Antibody Fv design against a Tumebacillus STAS domain-containing protein

A proline near the end of a short helix marked the site on the target, a STAS domain-containing protein from Tumebacillus. Around it lay exposed backbone, hydrophobic side chains and scattered charges. All structures and binding effects described here were inferred by computation, not observed.

Target sequence: MLQYRLDVDTNRIYGERAEEILSSQHTHSLERLLPLTKPGFTVLIDLSKLNPEHLTLLTDNHPILLDYGVKRCAYLSSDYGTLGVLMKELRKRVAPPVERGYFTRRHDALRFLIEEKVEYAQ

Starting Fv: VH: EVKLEESGGGLVQPGGSMKLSCVASRFPLRSRAMNWVRQSPEKGLEWVAQIGSSSLGGATHYAESVKGRFTISRDDSKSSVYLQMNNLRAEDTGIYYCTGRPFKNWGQGTLVTVSA VL: DIVMTQAAPSVPVTPGESVSISCRSSKSLQHSNGVNFLYWFLQRPGQSPQLLIYRAAYRASGVPDRFSGSGSGTAFTLRISRVEAEDVGVYYCMQDYETPYTFGAGTKLELK

Predicted complex (target, then binder):
Amino acid sequence: MLQYRLDVDTNRIYGERAEEILSSQHTHSLERLLPLTKPGFTVLIDLSKLNPEHLTLLTDNHPILLDYGVKRCAYLSSDYGTLGVLMKELRKRVAPPVERGYFTRRHDALRFLIEEKVEYAQ
Amino acid sequence: EVKLEESGGGLVQPGGSMKLSCVASRFPLRSRAMNWVRQSPEKGLEWVAQIGSSSLGGATHYAESVKGRFTISRDDSKSSVYLQMNNLRAEDTGIYYCTGRPFKNWGQGTLVTVSA
Amino acid sequence: DIVMTQAAPSVPVTPGESVSISCRSSKSLQHSNGVNFLYWFLQRPGQSPQLLIYRAAYRASGVPDRFSGSGSGTAFTLRISRVEAEDVGVYYCMQDYETPYTFGAGTKLELK
């Protein structure tokens, strides 16, 4: 089961597979969290514990993220194979004006979600 | 493209029954609460019923004016939402739409006329 | 139930004018994180409602930038700059802060 939380201060949704109910009261479904976001929110999905069935769910949920004005999505896994499969599946879904990044390290994913764009040489 | 299509409306006598359907195309229902909203000249737009996403247990909510008479249901494998309407009254007449948060997508509506 | 009030049932306008449509709620629609659960729709004759503004201030995709929303809490405004003929119809506000979701009675925009 995918579980989500919203960090209101950064306007960011985090998603991961939960093997058990966490003690945090902030773990919710996308349906409950998306109404609380502001347009331009970002999403970080940790894929480390996902199986192929969950990748389909991620791609199926993409349209609802667009309806709420998602800006960037970062996908995190230490497994390059998992990232490659997801990238291939998301390309099939038509690319709206949403930037996607695929990362093996969490700090790289977070940096991607924070940066607007680099307009300076060097 | 995303499409919602309502059907099942028509003419019915007071006390009768009718079932409305809403079929979604390229609009995944599993993660969404879905709503029926009706419109009449006298009451304008009126929310009727909601069914929560299957992942949240599919909880149902109803407007007081239809509670006990209407039943909302869903079948995600058929990309469909239904509204069973029993013991219909004249004030139930209107155009019935299906929609979901954040309310970007609406069907074209199906007309229900309750008349003796 | 939250009562949504649109005080003006109709507003006549000349093409090219700017207009504002007001909506008030009987209860604050603002969440503790600052988000307002308020929506604006346009319904053109013979058509379904069309989302213009969500969360009080944000234009839905494809909606012209001459439409803007403002307000918070219990008082909200839809502004239409440089009204065009295609803007004719009925404008509704709606809240989804809590069920039952409720709509205003509508404000009809008519060309003079």

Numbering is sequential along each chain. Binder residues carry VH or VL, and unprefixed residues belong to the target. Each variant was compared with its parent sequence, the best design up to that point.

The first variant combined VH R32K, VH A33H, VH R101I and VL N33Y, and in the model it appeared far worse at binding. In the parent, VH R32 formed a salt bridge with D67, the VH A33 backbone hydrogen-bonded to E31, VH R101 lay against P35 and Y68, and VL N33 bonded to the L36 backbone. The variant had no reliable pose, and no single mutation could be blamed.

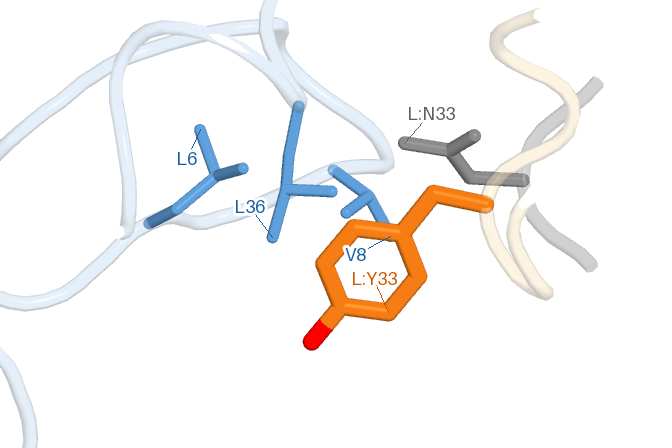
VL N33Y with L6, V8 and L36, showing the old side chain in gray, the new one in orange and target residues in blue. Only one of the repeated predictions is pictured each time, with dashes for its possible hydrogen bonds; the text follows the consensus of the predictions, so the two can differ.

VH R32F with VL F37Y was predicted to come out ahead of the parent sequence if tested. VH F32 gave up the D67 salt bridge and rested on P63 and I64, a nonpolar patch suited to an aromatic ring. VL Y37 kept its contact with P35, lost that with L36, and added a hydrogen bond to the P35 backbone, which phenylalanine cannot donate. Elsewhere, VH R30 and VH S31 engaged D60 and VH K104 reached D67, while VH A33 lost its bond to E31. Both mutations were carried forward, their separate contributions unknown.

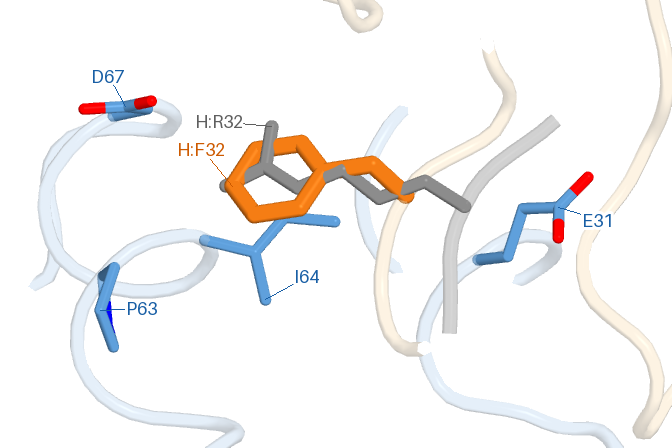
VH R32F with E31, P63, I64 and D67.

After VL Y54W and VL R55E, predicted affinity was greatly reduced. VL Y54 had touched P39 and Y68, while VL R55 had hydrogen-bonded to the backbone of P35 and T37 and leaned on P35, P39 and Y68. No dependable pose remained. Glutamate cannot donate those bonds, a plausible cause, although the bulkier tryptophan may have contributed.

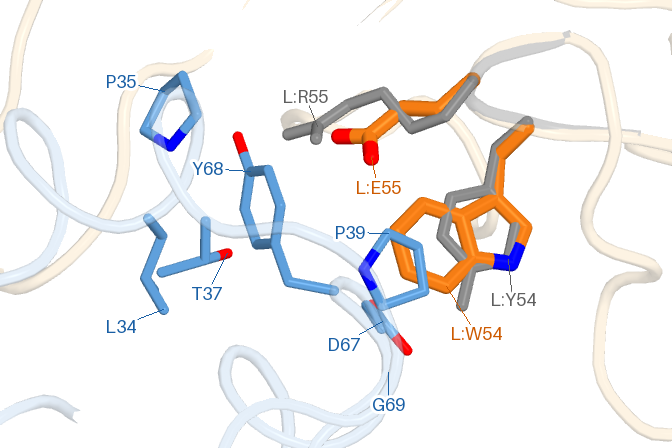
VL R55E and VL Y54W overlaid on the earlier pose, near P35, T37, P39 and Y68.

Carrying VH R101S and VL R55L, the modelled complex appeared much less stable than the parent's. Both arginines had flanked P35. Serine offers little surface to cover it, and leucine cannot bond to its backbone, but with no trustworthy pose the two effects could not be separated.

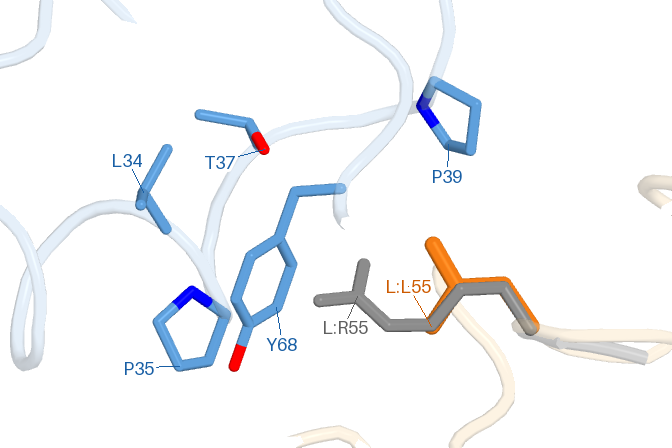
VL R55L overlaid on the earlier pose, near P35, T37, P39 and Y68.

In the model, VH S31F alone left the binder far worse at binding. The serine had hydrogen-bonded to N61 and the D60 backbone, and the variant could not be placed with confidence. The ring may have been too large for a position so close to the helix.

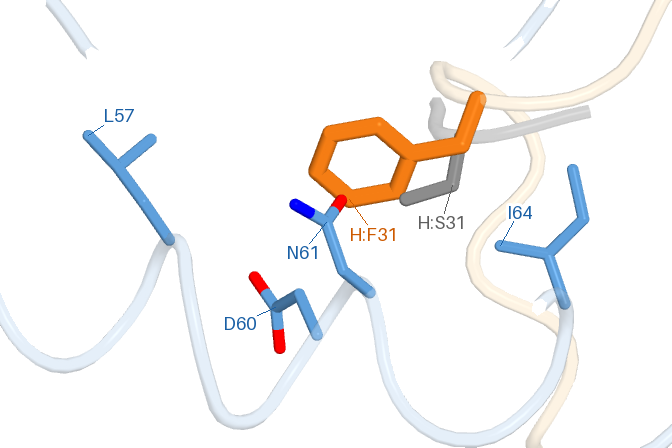
VH S31F with L57, D60, N61 and I64.

VH R30S with VL Y58F was expected to fall well behind the parent sequence if tested. VH R30 had paired with D60, and VL Y58 had rested on P39. No convincing pose emerged. Losing the salt bridge seemed the likelier cause, since phenylalanine retains the ring, but neither mutation was tried alone.

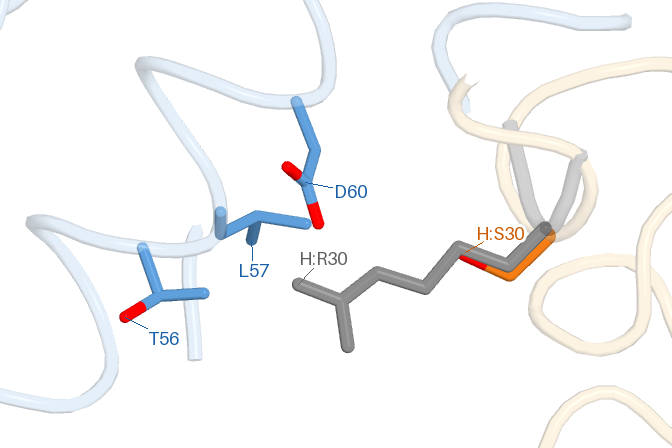
VH R30S overlaid on the earlier pose, near T56, L57 and D60.

With VL R55T, computed affinity dropped sharply. The binder took a different pose, in which the threonine touched L36 and the arginine's bonds to P35 and T37 were gone. Threonine was probably too short to reach that backbone from the original position.

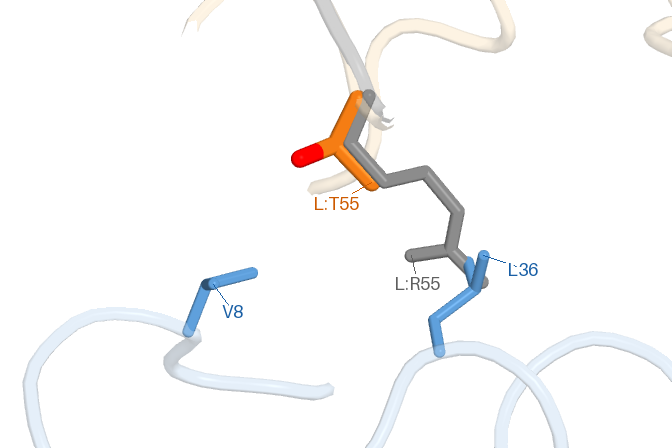
VL R55T near V8 and L36, with the parent overlaid on the variant's pose.

Carrying VH S53T and VL V35L, the predicted complex appeared about as stable as the parent's. The threonine reproduced the serine's hydrogen bonds to E31. The longer leucine kept K38 and also reached L36, while VL R55 lost touch with P39. These small shifts may have offset one another, and neither mutation was kept at this point.

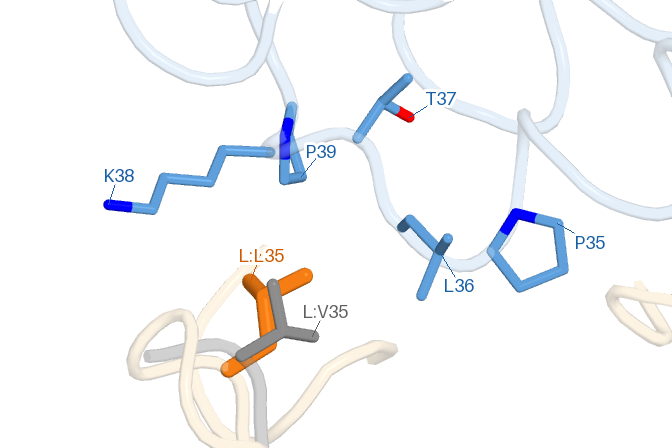
VL V35L with L36, K38 and neighboring target residues.

VL R55Y appeared, in the model, to make binding far worse, and it gave no reliable pose. Tyrosine offers bulk and a hydroxyl, but not arginine's flexible reach or multiple donors. Together with the glutamate, leucine and threonine variants, this suggested that the backbone of P35 and T37 called for those particular features.

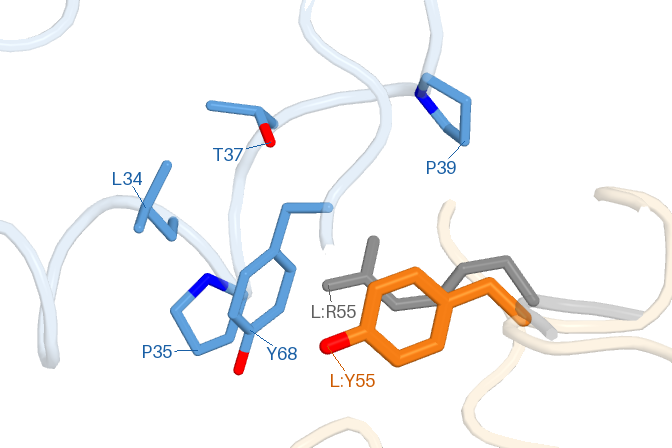
VL R55Y overlaid on the earlier pose, near P35, T37, P39 and Y68.

A variant with VH S31V, VH G52E, VH L56T and VL V35L was predicted to outperform the parent sequence if tested. VH V31 traded the serine's hydrogen bonds for packing against D60 and I64, suggesting that the earlier phenylalanine had suffered from size more than from lost bonds. VH G52 had only grazed E31, whereas VH E52 formed a salt bridge with the target's R32, despite sitting near the like-charged E31. VH T56 kept E31 and R32 but lost S29, and VL L35 stayed on K38. VH R30 also gained L57, and VL R55 lost P39. All four mutations were carried forward, with none individually credited.

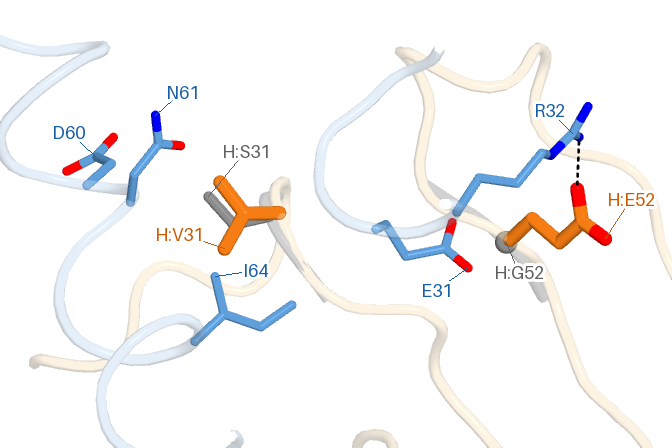
VH S31V and VH G52E with E31, R32, D60, N61 and I64.

When VH S53T was then made alone, predicted affinity improved. The serine had hydrogen-bonded to E31, while the threonine bonded to S29 and still lay against E31. It had made no such switch in the earlier variant, so the benefit may have depended on the altered neighbors in CDR-H2. The mutation was kept.

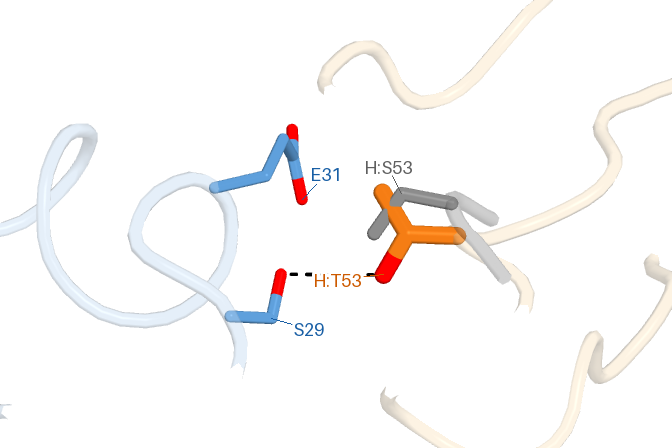
VH S53T with S29 and E31.

With VH S54K, the modelled complex seemed about as stable as the parent's. Neither serine nor lysine made a lasting contact with the target, so the new charge apparently had no partner. VL N33 lost its bond to L36, for no evident reason. The mutation was not kept.

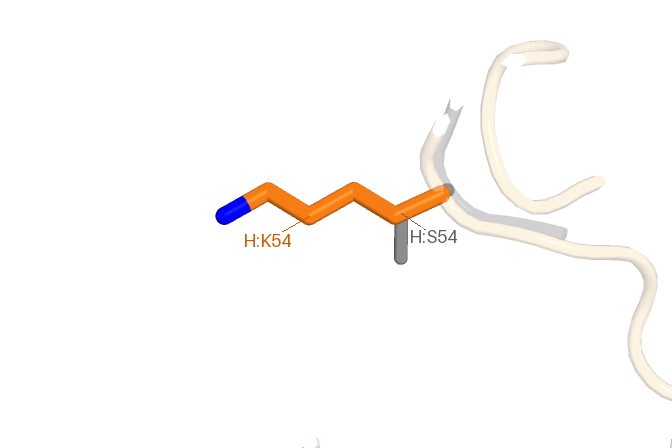
VH S54K, with no target residue close enough to be drawn.

In the model, VH R101G left the binder much worse at binding, with no credible pose. The arginine had covered P35, and glycine removes that surface and may loosen CDR-H3. The earlier isoleucine and serine variants, though confounded by other mutations, also fitted a need for a long side chain here.

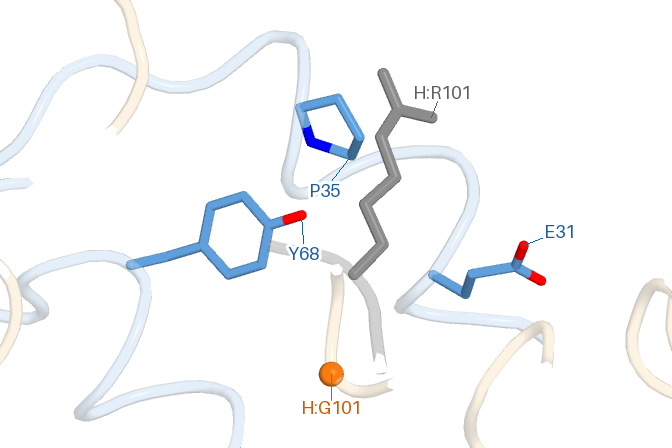
VH R101G with E31, P35 and Y68.

VH P102V with VL Y37N was expected to trail the parent sequence badly if tested. The proline had sat against D67 and Y68, and the tyrosine had both covered P35 and bonded to its backbone. The variant's pose was unresolved. Lost loop rigidity, the missing aromatic ring, or both could have been responsible.

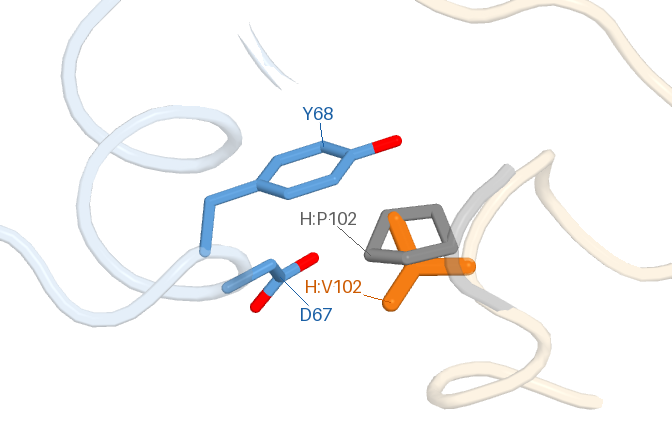
VH P102V with D67 and Y68.

The best design carried VH S31V, VH R32F, VH G52E, VH S53T, VH L56T, VL V35L and VL F37Y. It was predicted to bind far better than the starting Fv, with a confidently modelled interface.

Final Fv: VH: EVKLEESGGGLVQPGGSMKLSCVASRFPLRVFAMNWVRQSPEKGLEWVAQIETSSTGGATHYAESVKGRFTISRDDSKSSVYLQMNNLRAEDTGIYYCTGRPFKNWGQGTLVTVSA VL: DIVMTQAAPSVPVTPGESVSISCRSSKSLQHSNGLNYLYWFLQRPGQSPQLLIYRAAYRASGVPDRFSGSGSGTAFTLRISRVEAEDVGVYYCMQDYETPYTFGAGTKLELK

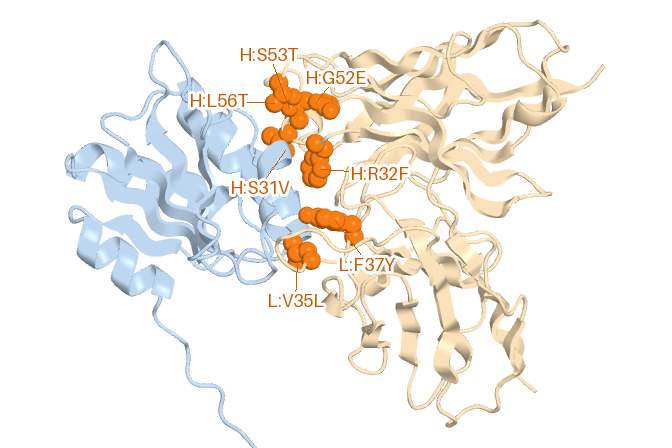
The final complex, with the target pale blue, the binder pale orange and side chains differing from the start as orange spheres.

Overall, the predictions favored a binder that surrounded P35, with arginine at VL 55 bonding to the backbone of P35 and T37 and arginine at VH 101 covering the proline. They also favored threonine at VH 53 for S29, once its neighbors had changed. With support only from combined mutations, they favored tyrosine at VL 37 for the P35 backbone, a small hydrophobic residue at VH 31 and an aromatic at VH 32 over I64, arginine at VH 30 for D60, glutamate at VH 52 for the target's R32, and proline at VH 102 against D67 and Y68. They argued against replacing VL R55, stripping the side chain from VH R101 or placing a bulky ring at VH 31, and showed no benefit from adding charge at VH 54, which lay clear of the target.